# Sequence changes in a minibinder designed against N-acetylmuramoyl-L-alanine amidase

Target, N-acetylmuramoyl-L-alanine amidase: MAGAKTWSKLGYETADEVTPGGRTIKKIILHCSATPEGEDYSIDTIDHSHKARNFSYYIDPDTKEKHYIGYHYIIKRDGTIVRCRPENVRGCHTSNHNYDSIGICYIGGCPARSVKDWNKQGKDTRTEAQKASINKLVRELKGKYGNPEVYGHRDFAAKACPSFDARTEFKNFK

Starting binder, 64 residues: QYEEVEEKGEKIKLPKFKSKEGKEFLKRFLEIIREDLKEKSKEEKEKFVKDLEALNKEELNLDN

Structure prediction before any mutation:
């Protein structure tokens, strides 16, 4: 291939393109959807919400449809790992840290909807299946990308996300 | 806490968003799903309202 496509200064406002030869990944960044404990969401609903927030899109190479979901992976409450944005496409999940990271989002992160002010507080709502899937995925990505460090969104922004201390939890993870 | 909006003769309760960002999010989300919402049952519309409320990020400063 003649070389990597050069992004225009405006290229990031329309679509992210697959980078030939892949991306250099230095971080894995964990997120939560910040949704009530016990509730699950379709990928379509999350994609629609990211579109409504004006995230950049990528083109599904098979269907040619635009997808706006900014995470590379979503972990459903039953532990299902859903691959979303391709790993060689820049994510849209952590300001200033998308270019060298893989974004993983588990569904949850707030108390149950019955709790007063559930949407004003974080809670580590990871199911045992979600914890197992996150560990499996992080292990695979660390093997693939030369042992990138694991962070939570909170390590880069004033947020509760991912509603637990991911950096500490994964500091000596094997 | 909710606003009523009429769609095809049916009233739907929508979460009341206070911030400019929340109001813009609501507007764009409704535009994205407007045609699909017209086809949905009462139960599906109720789930949509519940999902919209949960996806409003104005209170938690989330990464989405």
């Amino acid at each position: 291939m003649a070389g990597a496509k050069t992004w225009s200064k405006l290229g990031y406002e329309t679509a992210d393109e697959v980078t030939p030869g892949g991306r250099t990944i230095k971080k894995i960044i964990l997120h939560c959807s910040a949704t009530p404990e016990g509730e699950d969401y379709s990928i379509d609903t999350i994609d629609h919400s990211h579109k409504a927030r004006n995230f950049s899109y990528y083109i599904d190479p098979d269907t040619k449809e635009k997808h706006y979901i900014g995470y590379h992976y979503i972990i459903k409450r039953d532990g299902t790992i859903v691959r979303c944005r391709p790993e060689n496409v820049r994510g849209c999940h952590t300001s200033n840290h998308n270019y060298d990271s893989i974004g993983i989002c588990y569904i949850g992160g707030c108390p149950a909807r019955s709790v007063k002010d559930w949407n004003k507080q974080g809670k580590d709502t990871r199911t045992e299946a979600q914890k197992a899937s996150i560990n499996k995925l992080v292990r695979e990505l660390k093997g693939k990308y030369g042992n990138p460090e694991v962070y939570g969104h909170r390590d880069f922004a004033a947020k509760a996300c991912p509603s637990f201390d991911a950096r500490t939890e994964f500091k000596n993870f094997k | 806490q909710y606003e009523e909006v009429e769609e095809k003769g049916e009233k739907i309760k929508l979460p009341k968003f206070k911030s400019k960002e929340g109001k813009e999010f609501l507007k764009r989300f409704l535009e994205i799903i407007r045609e699909d919402l017209k086809e949905k049952s009462k139960e599906e519309k109720e789930k949509f309202v519940k999902d919209l409320e949960a996806l409003n990020k104005e209170e938690l400063n989330l990464d989405n």

All structures, and whether each change helped or hurt binding, were computational predictions that no measurement has confirmed.

## Variant 1

D51→N/E59→A/L62→A gave a predicted loss relative to the starting binder, which remained the current lead. Binder D51 had rested against target Y41 and binder L62 against target A34, while binder E59 only grazed target K120. Shortening the leucine may have removed useful packing, but the variant could not be docked reliably.

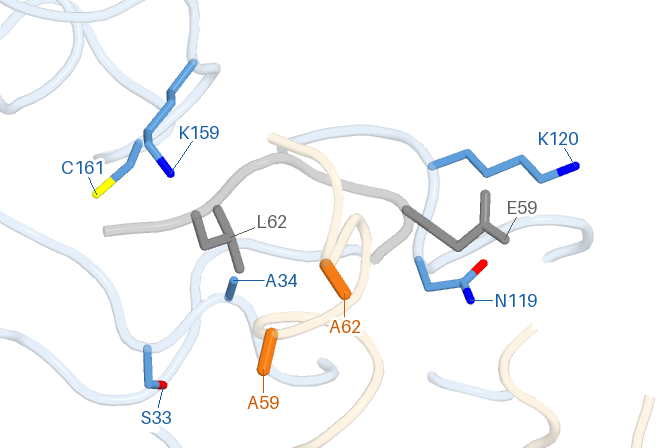
L62→A and E59→A overlaid on the earlier pose near target S33, A34 and K120, with old side chains gray, new ones orange and target residues blue. Throughout, dashed lines are the polar contacts of just the one model drawn; the description keeps to bonds found in a majority of the models.

## Variant 2

A predicted loss also followed R28→E/E59→D/D63→Y/N64→S. Binder R28 had hydrogen-bonded to the backbone of target A52, and binder N64 to target Y71. Glutamate cannot replace arginine as a donor to a backbone carbonyl, a possible cause, although the new placement was too uncertain to tell.

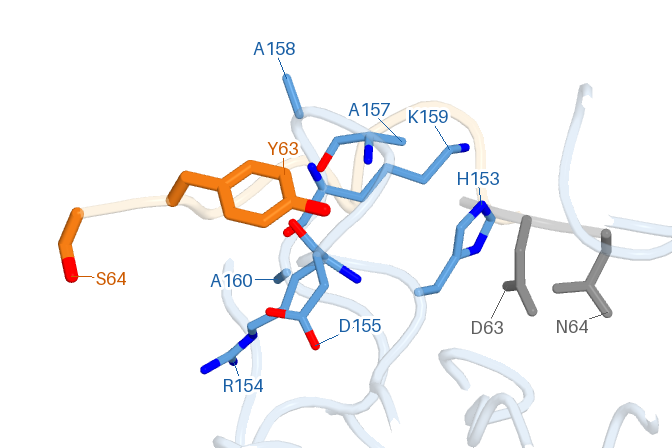
D63→Y and N64→S overlaid on the earlier pose near target H153, R154 and K159.

## Variant 3

K47→H/K50→S/L55→H/L62→I produced a predicted loss. Binder K50 had lain against target R113, with a backbone hydrogen bond despite their like charges, and binder L55 and L62 had touched target S49 and A34, respectively. No dependable pose emerged to show which change mattered.

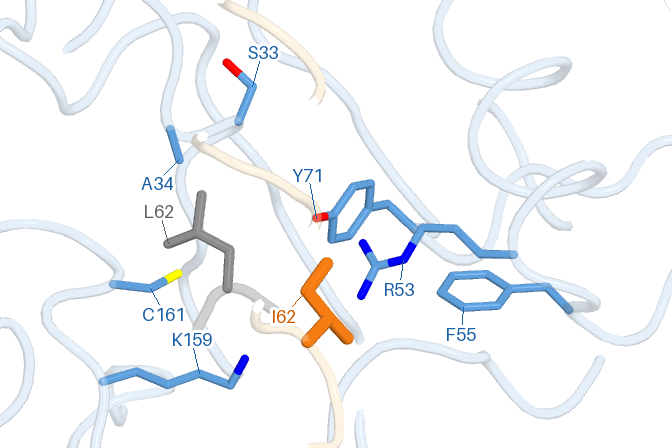
L62→I overlaid on the earlier pose near target S33, A34 and R53.

## Variant 4

D36→H/E43→K/A54→I/L62→K brought a large predicted gain and became the current lead. Binder H36 packed against target D44 and H48 and hydrogen-bonded to the latter, where aspartate had made no stable contact. Binder I54 covered target T35, P36, E39 and Y41, whereas alanine had reached only the tyrosine. Binder K62 formed a backbone hydrogen bond with target R53, and binder K43 stayed off the interface.

The binder also shifted, bringing its F48 onto target T45 and H48 and its K50 away from target R113. Broader packing and reduced repulsion plausibly helped, but no single change could be credited.

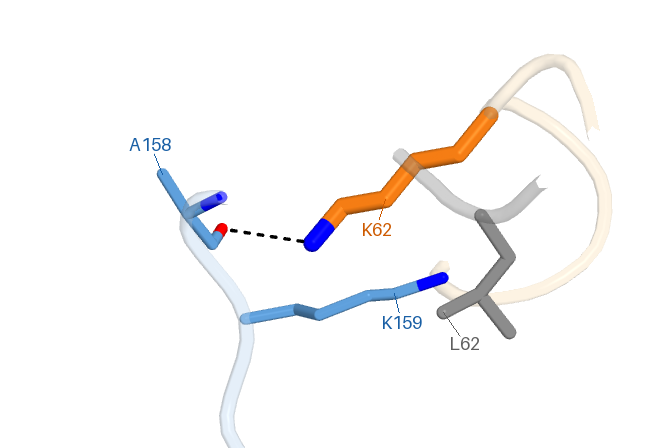
L62→K near target A158 and K159, with the old binder overlaid on the new pose.

## Variant 5

With E7→I/H36→E/K62→L, the predicted loss was large. The changes replaced binder H36 and K62, which had hydrogen-bonded to target H48 and R53, respectively, and binder E7, which had no lasting contact. Without a reliable model of the complex, the cause stayed unresolved.

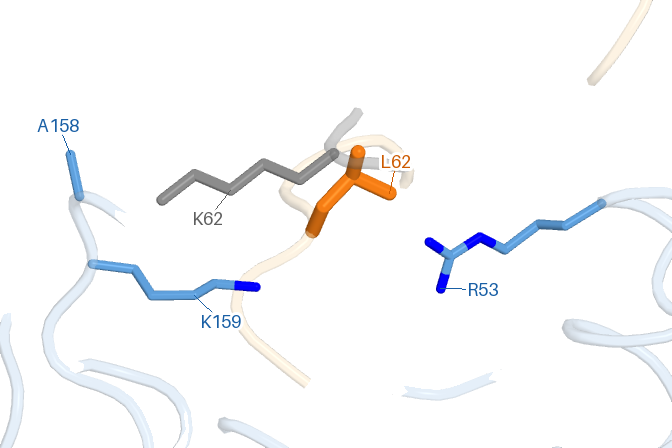
K62→L overlaid on the earlier pose near target R53, A158 and K159.

## Variant 6

I33→V/F48→I/N56→K led to a large predicted loss. Binder I48 lacked the phenylalanine's packing on target T45 and H48, and binder K56 lacked the asparagine's backbone-directed hydrogen bonding at target A34 and N119. Binder V33 reached target H48 in the shifted pose, but apparently could not make up for the missing ring and polar anchor.

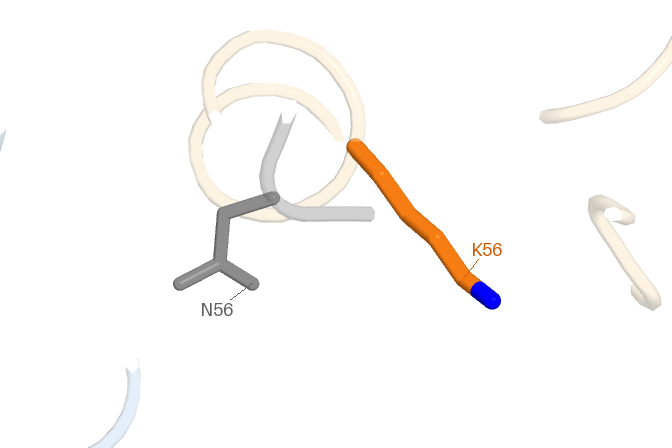
N56→K with the old binder overlaid on the new pose and no target residue close enough to draw.

## Variant 7

The single change E59→Q gave a predicted loss. Binder residue 59 moved from target A34 to target R53, and the whole pose shifted. Binder L52 gained packing on target H48 and S49, but binder F29 left both and binder F25 left the serine. In this background, the aromatic packing given up may have been worth more than the new contacts.

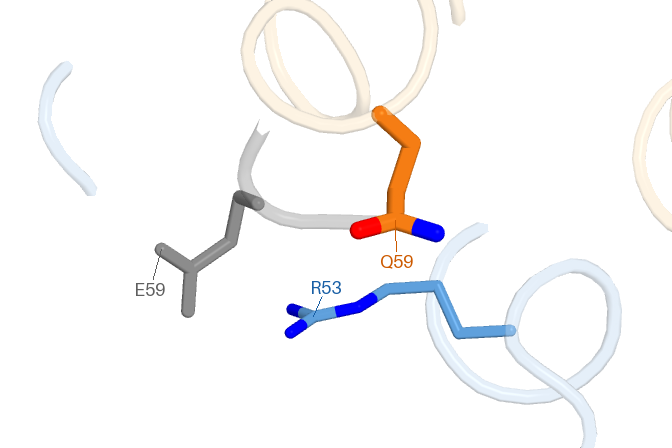
E59→Q near target R53, with the old binder overlaid on the new pose.

## Variant 8

A large predicted loss accompanied Q1→E/L60→E/D63→K. All three binder positions had been marginal to the interface. Binder E60 now lay against target R53, but the pose moved, separating binder N56 from target A34 and binder I54 from target E39. The cost may therefore have arisen away from the changed residues.

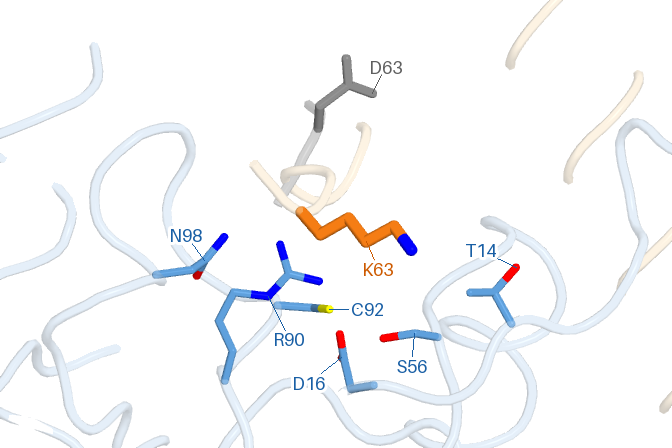
D63→K near target C92 and N98, with the old binder overlaid on the new pose.

## Variant 9

Q1→E/F25→W/H36→P/L55→T resulted in a large predicted loss. Binder F25 had fitted against target S49, A52 and R53, and binder H36 against target D44 and H48. Tryptophan may have crowded the first site and proline may have distorted the binder's first helix, but no trustworthy pose was available to check either idea.

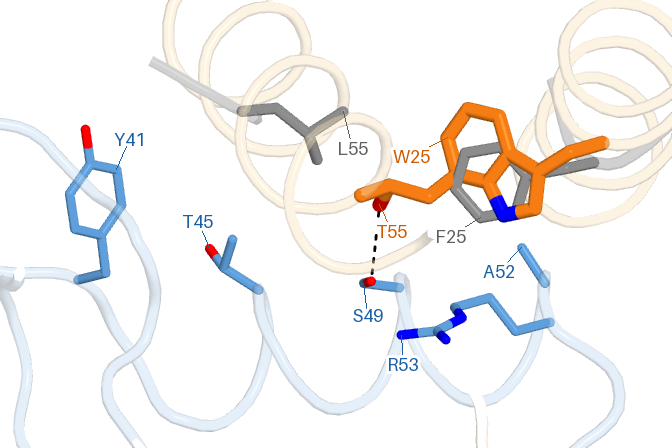
F25→W and L55→T near target Y41, T45, S49, A52 and R53.

## Variant 10

H36→E/E53→K/E59→Q yielded a predicted gain and became the current lead. Binder E36 kept packing and hydrogen bonding with target H48, although it sat near the like-charged target D44. Binder K53 lost the glutamate's salt bridge to target R113, and binder Q59 moved from target A34 to R53. In the shifted pose, binder R28 reached target N54 and binder L52 reached target H48.

These contacts did not readily explain the gain. E59→Q alone had given a predicted loss, as had H36→E with other partners, so the combination evidently mattered.

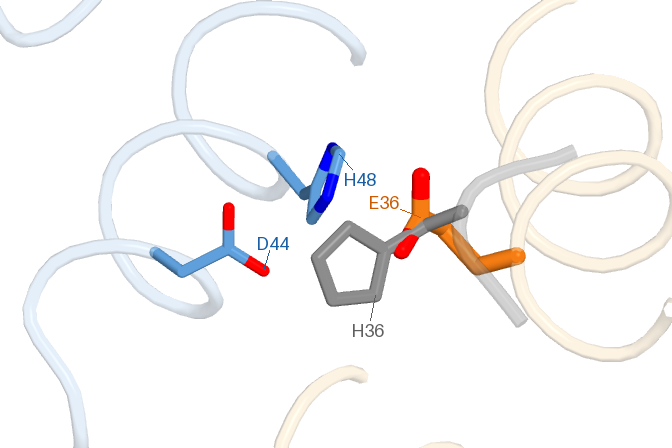
H36→E near target D44 and H48.

## Variant 11

For F48→L/K50→I/L55→I, the outcome was a large predicted loss. Binder F48 had covered target T45 and H48, and binder L55 had nestled among target Y41, T45 and I46. Removing the ring or branching the side chain nearer the backbone may have spoiled this fit, outweighing any relief of repulsion between binder K50 and target R113. The new pose was indeterminate.

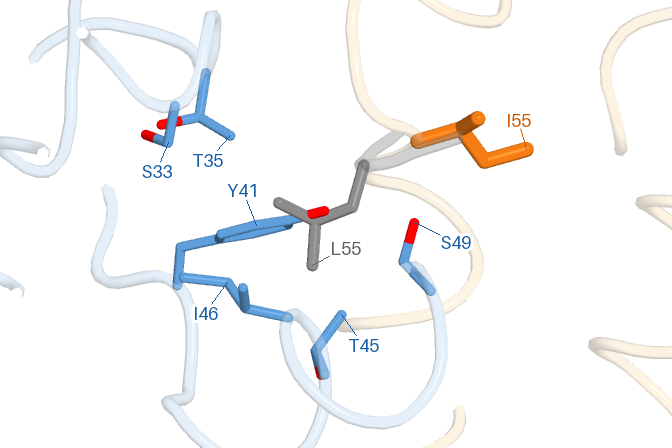
L55→I near target Y41, T45, I46 and S49.

## Variant 12

L52→K/K57→L/E58→P caused a large predicted loss and left no credible pose. Binder L52 had packed on target H48 and S49, binder K57 had hydrogen-bonded to the backbone of target A34, and binder E58 had formed a salt bridge with target K159. The changes put a charge at a packing site, removed polar groups and placed proline in a helix, any of which could have contributed.

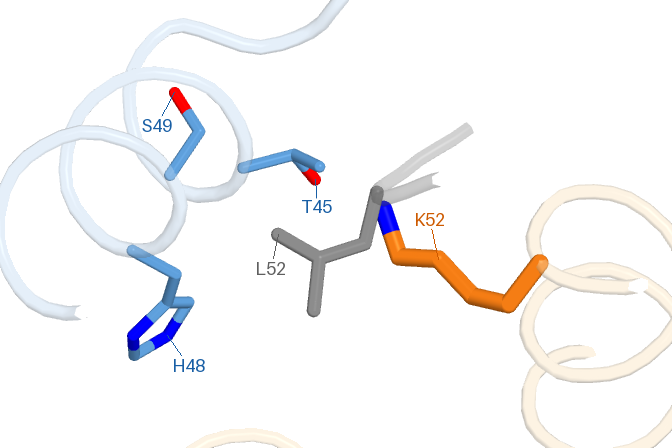
L52→K overlaid on the earlier pose near target T45, H48 and S49.

## Variant 13

F48→Y alone delivered a predicted gain and became the current lead. The binder's ring stayed on target T45 and H48, and the tyrosine added a hydrogen bond to the histidine. Binder E36 gave up its own bond to that histidine and no longer sat close to target D44. Binder L52 gained target T45, while binder I54 lost target Y41. The hydroxyl probably supplied a polar partner for the histidine without the repulsion that came with the glutamate.

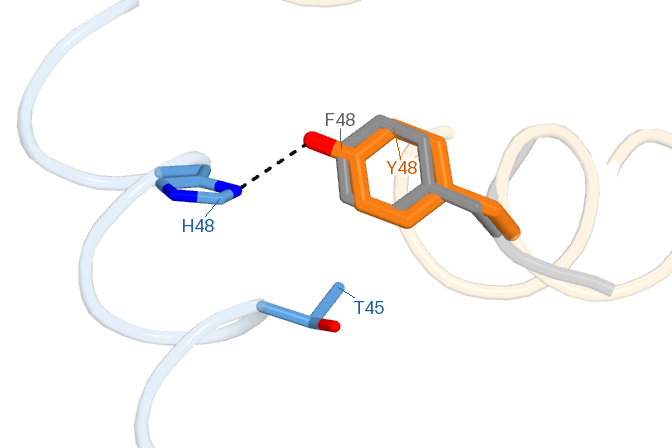
F48→Y near target T45 and H48.

## Variant 14

A large predicted loss came with R28→N/F29→M/Y48→W/D51→E. Binder R28 and F29 had both contacted target A52, binder Y48 target H48, and binder D51 target Y41. Asparagine may have been too short to keep arginine's backbone hydrogen bond, and tryptophan is bulkier than tyrosine and has no hydroxyl. The variant's position on the target could not be established.

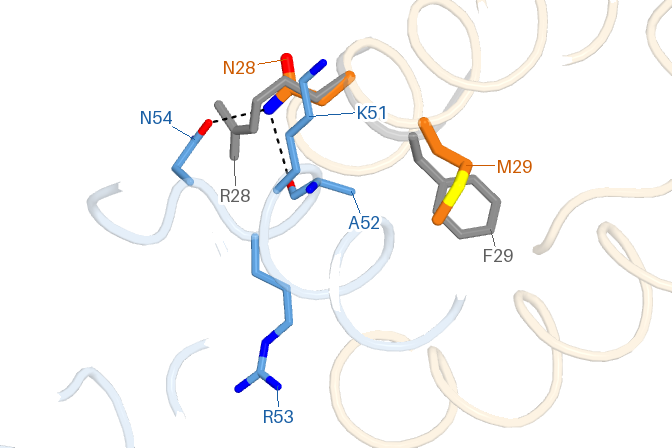
R28→N and F29→M near target K51, A52, R53 and N54.

## Variant 15

Y2→F/L37→A/Y48→F registered a predicted loss. Binder positions 2 and 37 stayed off the interface. Binder F48 kept its packing but lost the hydrogen bond to target H48, and binder E36 resumed bonding to that histidine near target D44. This reversal of variant 13 was consistent with a benefit from the hydroxyl.

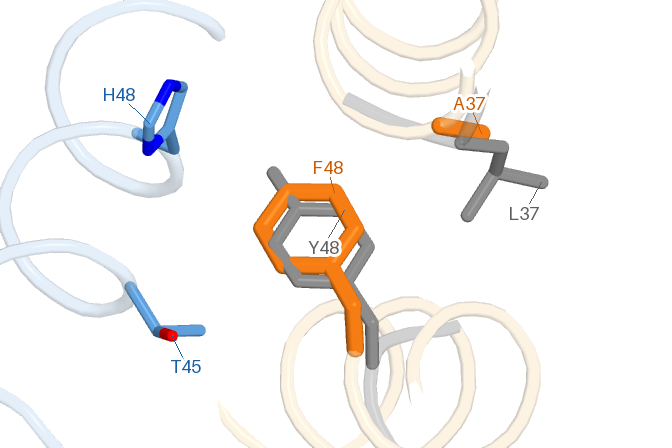
Y48→F and L37→A, shown with target T45 and H48.

## Variant 16

E35→K/E36→Q/K50→N/I54→H incurred a large predicted loss. Where isoleucine had touched target T35, binder H54 packed on target P36, E39, Y41 and R113, hydrogen-bonding to the two charged residues. Binder Q36 stayed on target H48, while binder K35 and N50 made little or no contact. As the pose shifted, however, binder Y48 and L52 left target T45, and binder K57 lost its bond to target A34. The local additions seemingly came at the expense of established contacts.

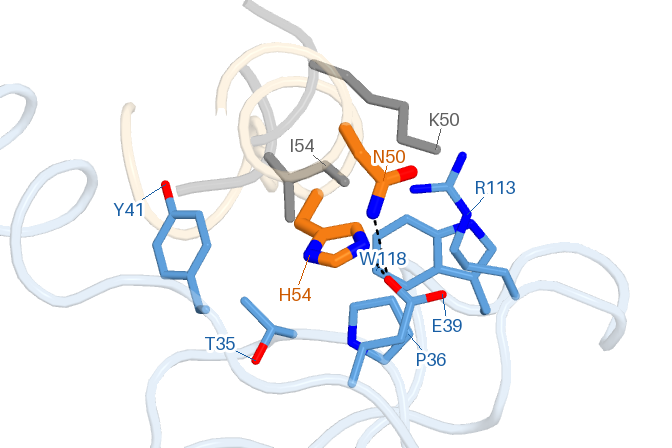
I54→H and K50→N near target T35, P36, E39, Y41 and R113.

## Variant 17

The result of Y2→F/V5→Y/Y48→F was a predicted loss. Neither change in the binder's first strand reached the target. Binder residue 48 again lost its hydrogen bond to target H48, and binder E36 returned toward target D44. This supported tyrosine at position 48, although Y2→F was present in both reversions and could have contributed.

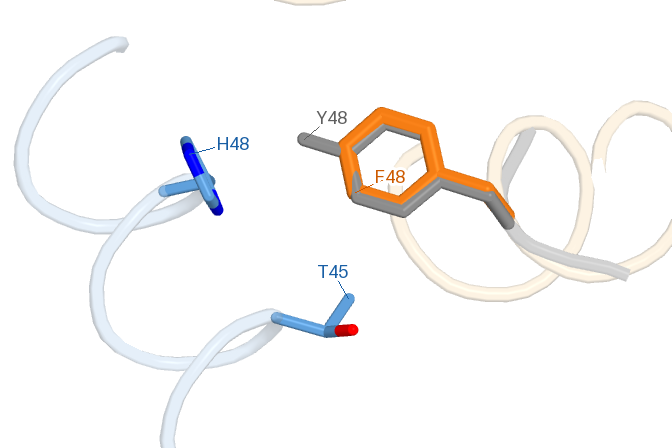
Y48→F near target T45 and H48, with the old binder overlaid on the new pose.

## Variant 18

I32→Q/N56→Q/K57→N showed a large predicted loss. Binder I32 had packed across target H48, K51 and A52. Binder N56 had hydrogen-bonded to the backbone of target S49, and binder K57 to that of target A34 while lying against target W118 and N119. Added polarity at position 32 or altered reach at 56 and 57 could be responsible, but the docking was inconclusive.

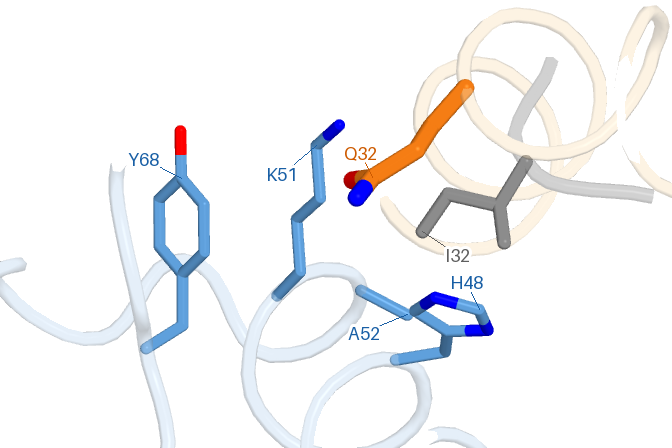
I32→Q overlaid on the earlier pose near target H48, K51 and A52.

## Variant 19

F29→W/I32→E/Y48→Q ended in a large predicted loss, with no well-defined pose. The changes enlarged the binder's ring at target A52, put a charge in place of a hydrophobic contact, and removed the ring at target T45 and H48. Together they probably disrupted packing along the target helix.

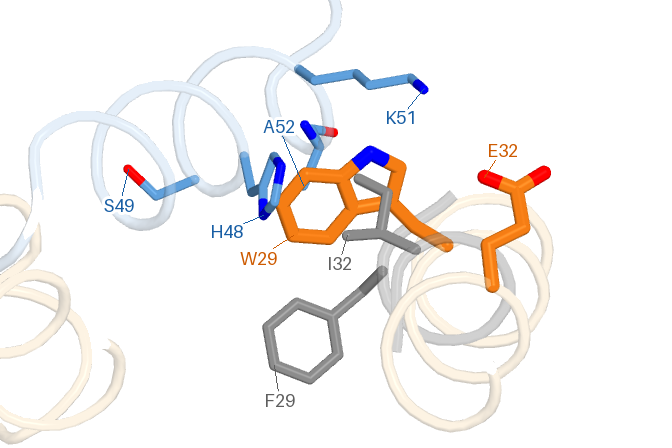
I32→E and F29→W overlaid on the earlier pose near target H48, S49, K51 and A52.

## Best design and what the predictions favored

Variant 13 was the best design, with a confidently modelled interface and a large predicted gain over the start. It carried D36→E/E43→K/F48→Y/E53→K/A54→I/E59→Q/L62→K.

Final sequence: QYEEVEEKGEKIKLPKFKSKEGKEFLKRFLEIIREELKEKSKKEKEKYVKDLKILNKEQLNKDN

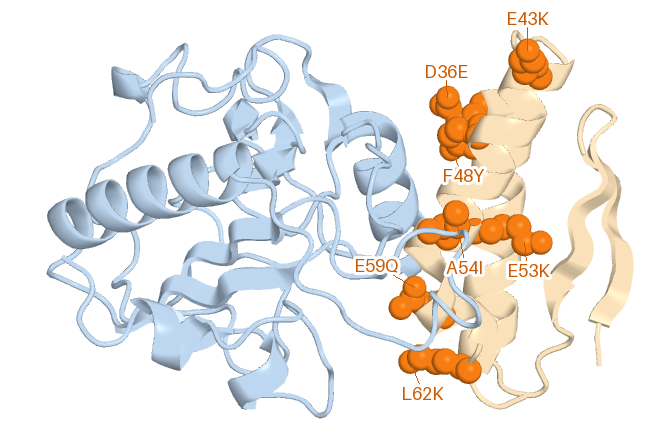
The final complex, with the target pale blue, the binder pale orange and side chains that differ from the start as orange spheres.

The predictions favored two binder helices packed against the target helix spanning T45 to R53. The clearest preference was for tyrosine at binder position 48, offering a ring to target T45 and H48 and a hydrogen bond to the histidine. Around it, the favored design had hydrophobic side chains at binder F25, F29, I32, L52, I54 and L55. Its polar anchors were binder R28, N56 and K57, bonded to the target backbone at A52, S49 and A34, respectively, and binder E58, paired with target K159. Support for these surrounding positions came from modelled contacts and combined changes, so their individual importance remained uncertain.

The predictions disfavored variants that removed or enlarged the ring at binder position 48, put polar or charged residues at 32 or 52, introduced helical prolines, or altered the backbone-binding side chains. New contacts were not enough when the pose shifted off established ones, and charge alone was a poor guide, since the best design kept binder K50 beside target R113.